# Variants of a minibinder against an invasion associated locus B family protein

The target is an invasion associated locus B family protein from Methyloceanibacter.

Target sequence: MRLWALTWLGLVLAATSPEADTFQSGDWKGRANFNGKGTFTDCTVLLPDPAHTTLGFVMTPEADIGMLVADSALRLKPGEQKPVLVLMEGQNPFAAIADIVAENGVLIPLKKGDPVFDAIAEGSKFRVSVREKEFALEPEGTAEALEALKACVESHRGKNRVEL

Starting binder sequence: NDDSDGDWYRYFSEQGVDVNEVLSQAYYALDEDEHRAFRRILTNDDEAAFRIIAFYLRLRDRYGVGSPELKREFRRFFRRVRDEQ

Modelled complex:
């Protein structure tokens, strides 16, 4: 996760990657990402909300999944780690150590089969607690976006781009 | 090393504690009006979080999950920690 988070900092926030392999799923905007050597590293899908909180998901070729939560109210130090809570009605609170990937953004590790991930994938509303802030998230189209994310990873696994 | 928070989560995980199980148990030992403070402390105050989780585990060992004695003593301790904030 730490090496993955460092790759994420370069690709998600300062995006100088090639403009290849973008996709959409409803309001979700997705892309395939490559490291400086042109090796495929992951796909991301984001649901931008310019007024509030941006939600996203990341999937690696190994099928590791992370949830991105970004909001301009956050003032964080990239490279640090912070405990976070994910909360939803009818579920136990879920704690994780999130990587700080931007001044305003955290990457929360999730696993397939975790009840919290399953509920989010089904479109449940939830809140994320980071520091003293809580962010309400009511995404639409999450299941379809996650399917598109998986398809992106499957179509790019093992690719190496040497044209750079 | 010293640039990261979350030492309570790692500490208990490395001790073999199922952190999410313990959090769920502690969370539901508190009343709804205490939950916001619980979340704030666990995500923002590593030392207080250590104390809260360690104390819950002692009570769980002594009384068992769901016992009235555990709930009463845990809430009393939690309110004291909260009020120190």
């Amino acid at each position: 996760m730490r090496l993955w988070a460092l790759t994420w900092l370069g690709l998600v926030l300062a995006a100088t990657s090639p403009e290849a392999d973008t996709f959409q799923s409803g309001d979700w905007k997705g892309r395939a990402n490559f490291n400086g050597k042109g090796t495929f590293t992951d796909c991301t899908v984001l649901l931008p909300d310019p007024a509030h909180t941006t939600l996203g998901f990341v999937m690696t070729p190994e099928a590791d999944i992370g949830m991105l939560v970004a909001d301009s109210a956050l003032r964080l130090k990239p490279g640090e780690q912070k405990p976070v809570l994910v909360l939803m009605e009818g579920q136990n609170p879920f704690a994780a150590i999130a990587d700080i990937v931007a001044e305003n953004g955290v990457l929360i590790p999730l696993k397939k089969g975790d009840p919290v991930f399953d509920a989010i994938a089904e479109g449940s509303k939830f809140r994320v607690s980071v520091r003293e802030k809580e962010f309400a998230l009511e995404p639409e189209g999450t299941a379809e976006a996650l399917e598109a994310l998986k398809a992106c990873v499957e179509s790019h696994r093992g690719k190496n781009r040497v044209e750079l | 090393n010293d640039d990261s928070d979350g030492d309570w989560y790692r500490y208990f995980s490395e001790q073999g504690v199922d952190v999410n199980e313990v959090l769920s148990q502690a969370y539901y030992a508190l009343d709804e009006d205490e939950h916001r403070a619980f979340r704030r402390i666990l995500t923002n105050d590593d030392e207080a979080a250590f104390r809260i989780i360690a104390f819950y585990l002692r009570l769980r060992d002594r009384y068992g999950v769901g016992s009235p004695e555990l709930k009463r003593e845990f809430r009393r301790f939690f309110r004291r920690v909260r009020d120190e904030q």

All structures and binding effects described here are computed predictions, not measurements.

## Asparagine 44 to glutamine

The starting binder is the reference until a mutant improves on it. This edit lengthens its Asn44, in helix 3, which lies against and hydrogen-bonds to target Arg131. The change is predicted to be harmful. Gln44 cannot be placed reliably; its extra methylene may misalign the amide.

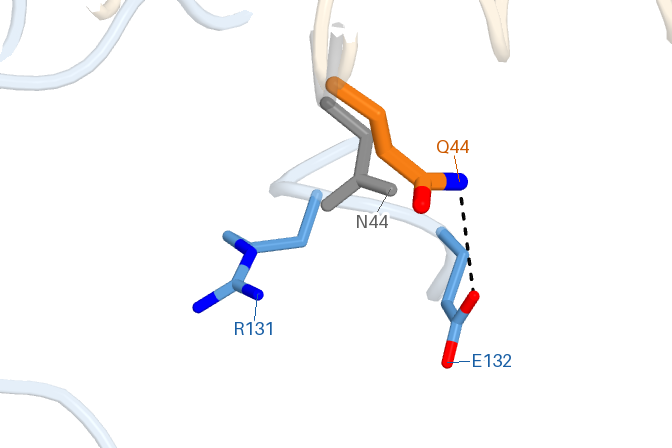
Asparagine 44 to glutamine, with the old side chain gray, the new one orange, and target Arg131 and Glu132 blue. In every panel, a dashed line is a polar contact in that particular model; only those that persist from model to model count as bonds in the text.

## Arginine 39 to methionine

Binder Arg39, in helix 3, rests on target Leu85, Leu87 and Glu134, forming a salt bridge with the glutamate near the like-charged Arg127. Methionine is predicted to be very harmful. Its pose is uncertain, but hydrophobic contact alone probably cannot replace the polar pairing with Glu134.

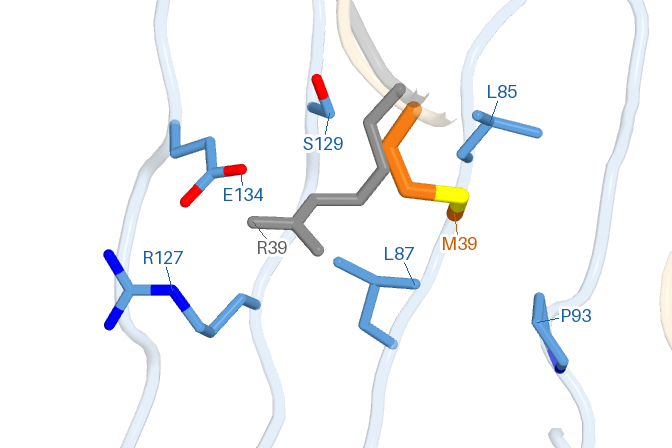
Arginine 39 to methionine, with target Leu85, Leu87, Arg127 and Glu134.

## Arginine 39 to lysine

Lysine keeps the positive charge that binder Arg39 presents to target Glu134. The prediction is that this edit is harmful. No dependable pose emerges, though the result suggests that arginine's reach and hydrogen-bonding geometry matter beyond its charge.

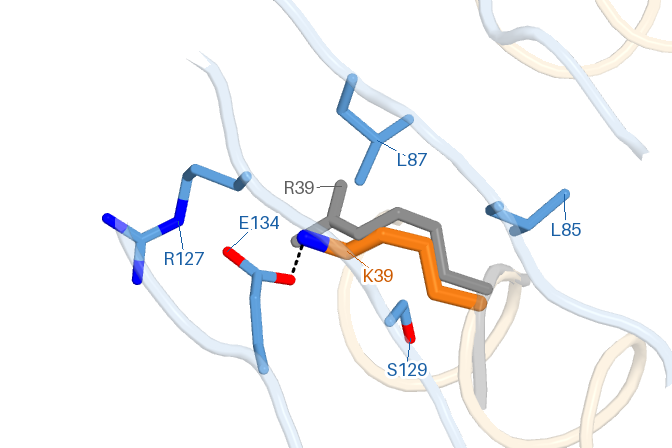
Arginine 39 to lysine, with target Leu85, Leu87 and Glu134.

## Tyrosine 27 to isoleucine

In helix 2, binder Tyr27 lies against target Pro93. Substituting isoleucine is predicted to be strongly harmful. The new contacts are unresolved. Aromatic rings stack well on proline, and a branched aliphatic group may be a poor substitute.

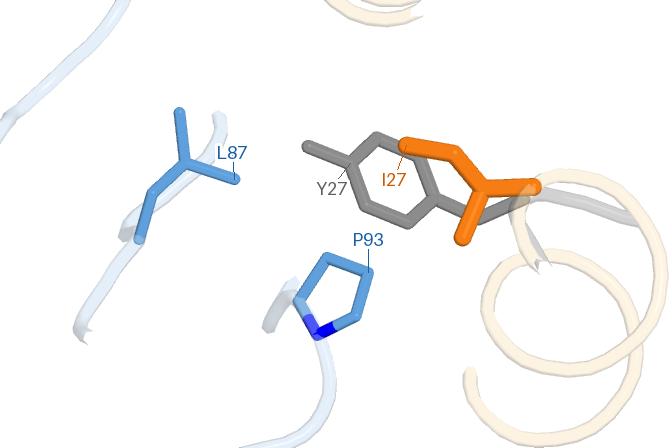
Tyrosine 27 to isoleucine, overlaid on the reference pose, with target Leu87 and Pro93.

## Tyrosine 28 to leucine

Binder Tyr28, also in helix 2, contacts target Asn92 and Pro93 and hydrogen-bonds to the Gln91 backbone. Leucine is predicted to be harmless but offers no clear gain, so the reference stands. Leu28 only grazes Asn92, suggesting that the tyrosine's contacts contribute little.

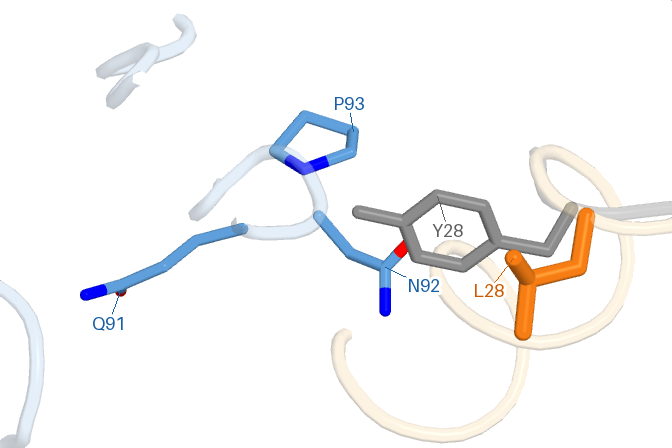
Tyrosine 28 to leucine, with target Gln91, Asn92 and Pro93.

## Tyrosine 27 to leucine

Leucine replaces the binder ring that covers target Pro93. This edit is predicted to be very harmful, and the mutant's pose is unreliable. Since helix-friendly leucine shares isoleucine's large penalty, loss of the tyrosine ring is a likelier cause than helix destabilization.

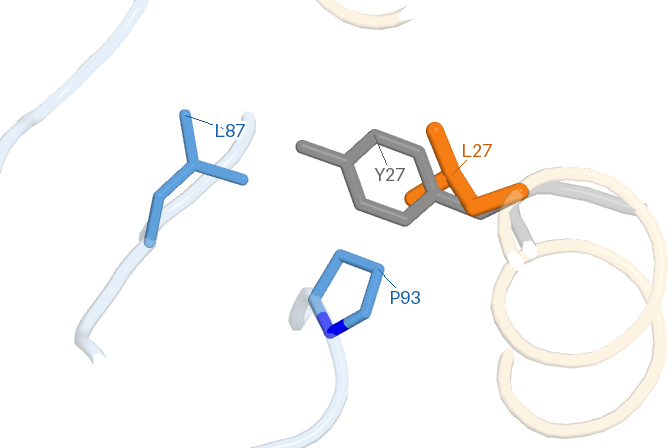
Tyrosine 27 to leucine, overlaid on the reference pose, with target Leu87 and Pro93.

## Asparagine 20 to valine

From helix 2, binder Asn20 touches target Phe94 and Ala95 and hydrogen-bonds to the Ala95 backbone. A strongly harmful effect is predicted for valine. Its placement is uncertain, but its side chain cannot hydrogen-bond, which may leave the target strand's backbone unsatisfied.

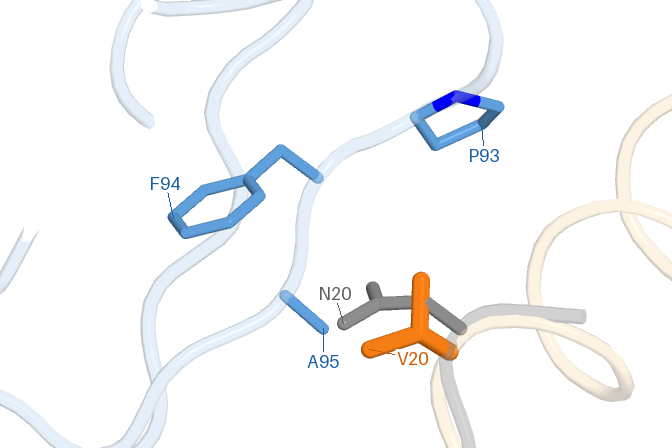
Asparagine 20 to valine, with target Pro93, Phe94 and Ala95.

## Asparagine 20 to threonine

Threonine offers a hydroxyl in place of the binder amide that bonds to target Ala95. It is predicted to be very harmful. The contacts cannot be assigned, but polarity alone seems insufficient. Like valine, threonine is short and beta-branched, which may suit neither the bond nor the helix.

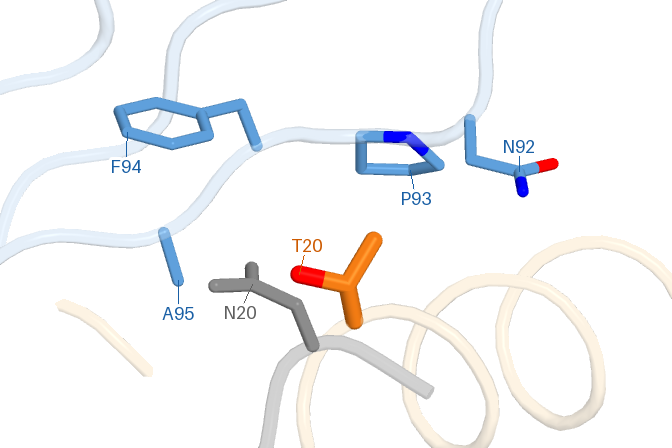
Asparagine 20 to threonine, with target Asn92, Pro93, Phe94 and Ala95.

## Arginine 39 to glutamine

This mutant puts a neutral amide where binder Arg39 meets target Leu85, Leu87 and Glu134. The edit is predicted to be harmful and yields no trustworthy pose. Glutamine and lysine both cost less than methionine, perhaps because they can still offer Glu134 a polar partner.

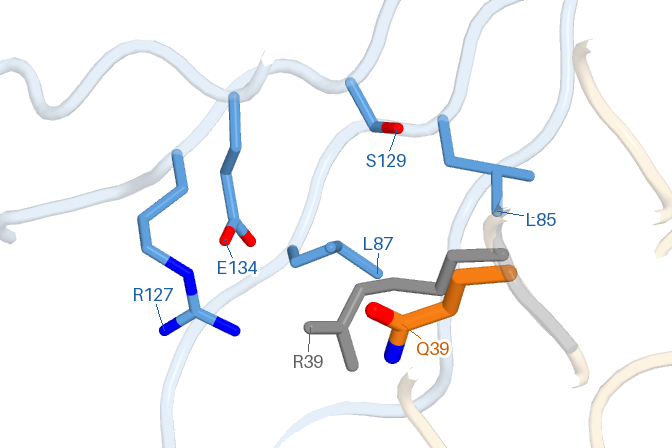
Arginine 39 to glutamine, with target Leu85, Leu87 and Glu134.

## Aspartate 7 to asparagine

Binder Asp7, in the loop before helix 1, has no persistent target contact. Asparagine is predicted to be very helpful, and this mutant becomes the reference. Binder Asn7 and Tyr9 now both rest on target Pro83, and binder Thr43 gains a backbone-to-backbone hydrogen bond with target Arg131. Binder Asp5 loses its packing and salt bridge with target Lys82. Removing the charge plausibly makes it easier to settle the loop against the nonpolar proline.

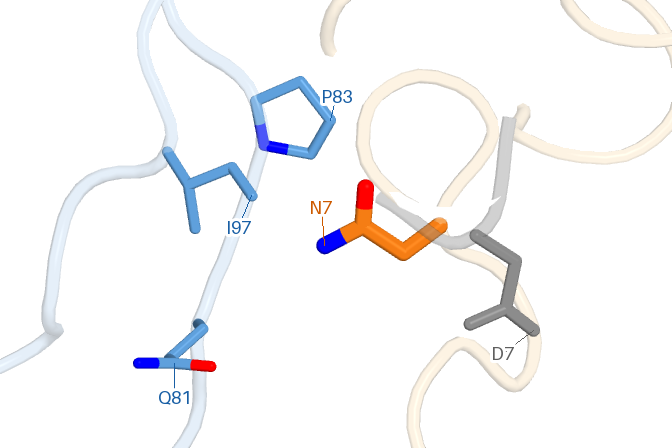
Aspartate 7 to asparagine, with target Gln81, Pro83 and Ile97.

## Asparagine 44 to glutamine, with Asn7 present

In the new reference, binder Asn44 still touches and hydrogen-bonds to target Arg131. Here glutamine is predicted to be very harmful. Gln44 merely brushes Arg131 and Glu132, and binder Thr43 loses its backbone-to-backbone bond. Binder Tyr9 and Leu23 also leave target Pro83 and Pro93, respectively, so the longer side chain may shift the whole binder.

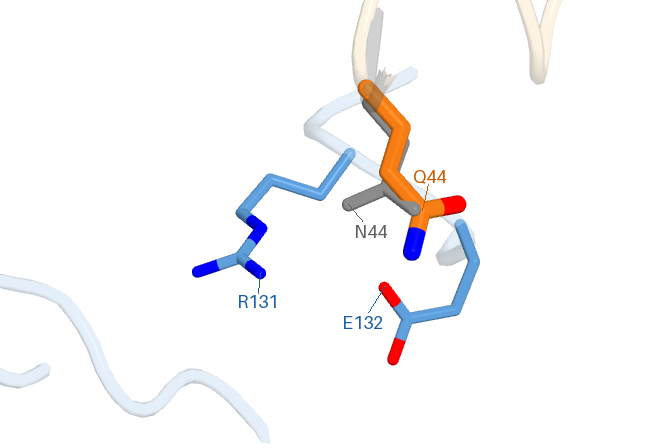
Asparagine 44 to glutamine, with target Arg131 and Glu132.

## Tyrosine 9 to aspartate

Binder Tyr9, in helix 1, spans target Pro83, Ala95, Ala96 and Ile97. Exchanging it for aspartate is predicted to be severely harmful. The resulting pose is unclear, but a small charged group is probably ill suited to covering this nonpolar patch.

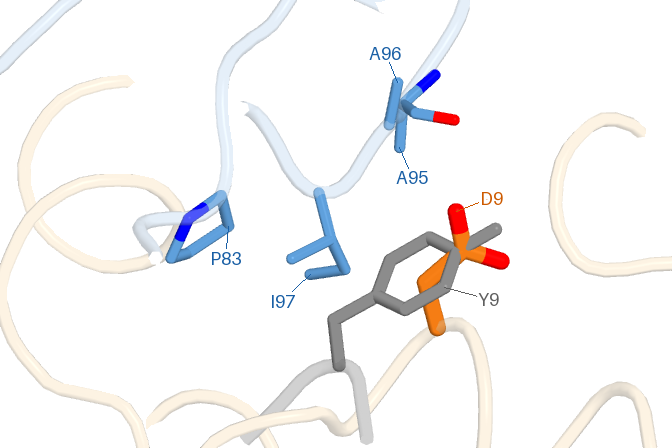
Tyrosine 9 to aspartate, with target Pro83, Ala95, Ala96 and Ile97.

## Serine 13 to glutamate

Ser13, in binder helix 1, makes no lasting contact with the target. Glutamate is predicted to be helpful and joins Asn7 in the reference. Glu13 makes no lasting contact either, so contacts do not explain the gain. Glutamate's greater helix propensity is one possible cause.

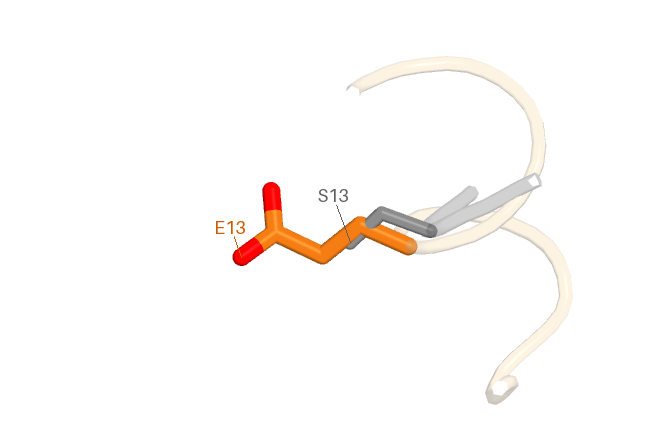
Serine 13 to glutamate, with no target residue near enough to draw.

## Serine 24 to leucine

Binder Ser24, in helix 2, sits against and hydrogen-bonds to target Asn92. The leucine mutant has a very harmful predicted effect. Its geometry is unresolved, but leucine removes the hydroxyl and may crowd the target loop.

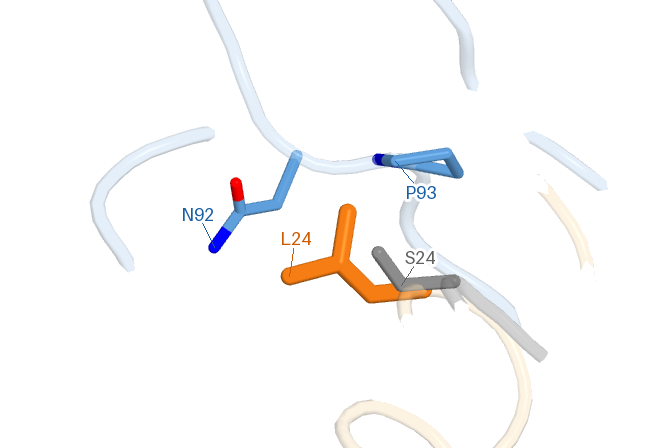
Serine 24 to leucine, with target Asn92 and Pro93.

## Threonine 43 to phenylalanine

In helix 3, binder Thr43 nestles among target Val84, Leu85, Ser129 and Arg131, bonding to the Arg131 backbone through both its side chain and its own backbone. Phenylalanine is predicted to be highly harmful. No reliable pose results, probably because the ring is too large for this niche and lacks the hydroxyl.

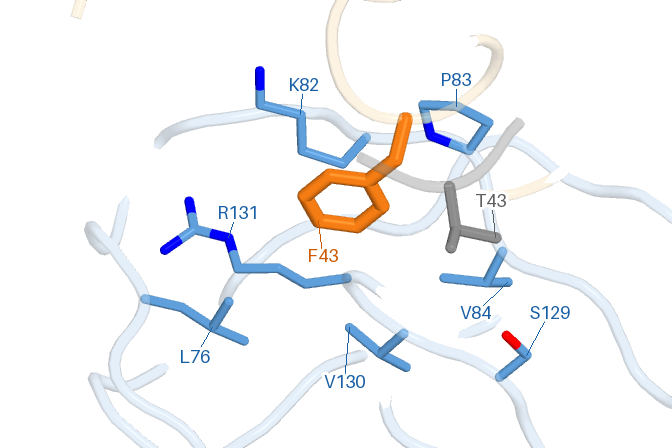
Threonine 43 to phenylalanine, with target Pro83, Val84, Ser129 and Arg131.

## Tyrosine 28 to aspartate

In the current reference, binder Tyr28 contacts only target Pro93. Aspartate is predicted to be helpful and is carried forward with Asn7 and Glu13. Asp28 hydrogen-bonds to target Asn92. Binder Tyr27 now touches Asn92 too, and binder Ser24 trades its packing there for a backbone hydrogen bond. Farther away, binder Arg36 forms a salt bridge with target Glu134. A short hydrogen-bond acceptor seems to suit Asn92 better than tyrosine or leucine does.

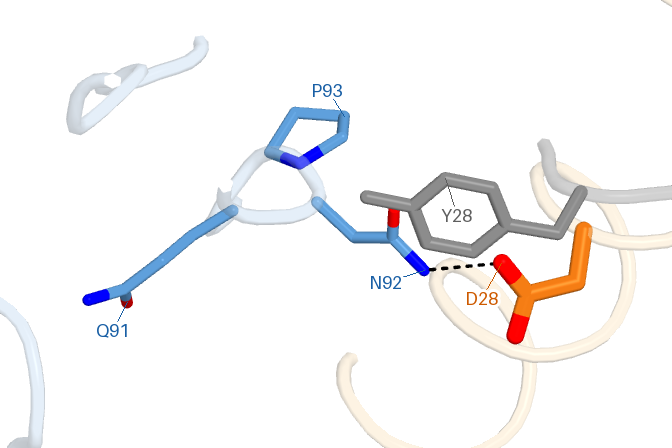
Tyrosine 28 to aspartate, with target Gln91, Asn92 and Pro93.

## Glutamate 32 to lysine

This edit reverses the charge of binder Glu32, a helix 3 residue without a stable target contact. It is predicted to be harmless, with no clear benefit, and is not kept. Lys32 also has no stable contact, which may explain the tolerance. Binder Arg39 is no longer close to target Arg127, to no evident advantage.

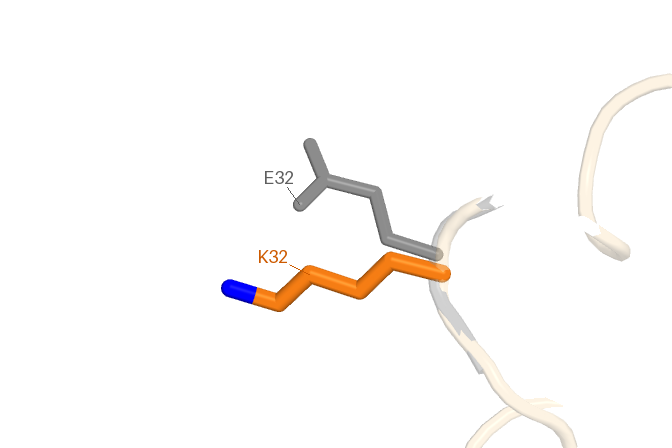
Glutamate 32 to lysine, with no target residue near enough to draw.

## The final design and what the predictions favor

The best design combines aspartate 7 to asparagine, serine 13 to glutamate and tyrosine 28 to aspartate. It is predicted to bind far better than the starting binder, through a confidently modelled interface.

Final binder sequence: NDDSDGNWYRYFEEQGVDVNEVLSQAYDALDEDEHRAFRRILTNDDEAAFRIIAFYLRLRDRYGVGSPELKREFRRFFRRVRDEQ

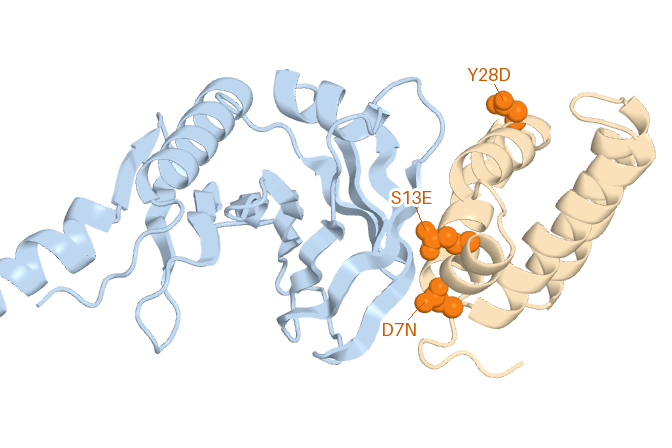
The final complex, with the target pale blue, the binder pale orange, and the edited side chains Asn7, Glu13 and Asp28 as orange spheres.

The predictions favor aromatic cover for the target's nonpolar surfaces: binder Tyr9 over target Pro83 and Ala95 to Ile97, and binder Tyr27 on target Pro93. Beside Pro83, neutral asparagine is much preferred to aspartate at binder position 7.

They also favor compact polar side chains that appear closely matched to their partners. Binder Asn20 bonds to the target's Ala95 backbone, binder Ser24 and Asp28 to target Asn92, and binder Thr43 and Asn44 to target Arg131. At binder position 39, arginine is the best residue tried, crossing target Leu85 and Leu87 to reach Glu134. Outside the contact surface, glutamate is preferred to serine at position 13, while position 32 accepts either charge.

The predictions argue against aspartate at binder position 9, aliphatic replacements at 27 or 39, beta-branched residues at 20, bulky hydrophobic groups at 24 or 43, and a longer amide at 44.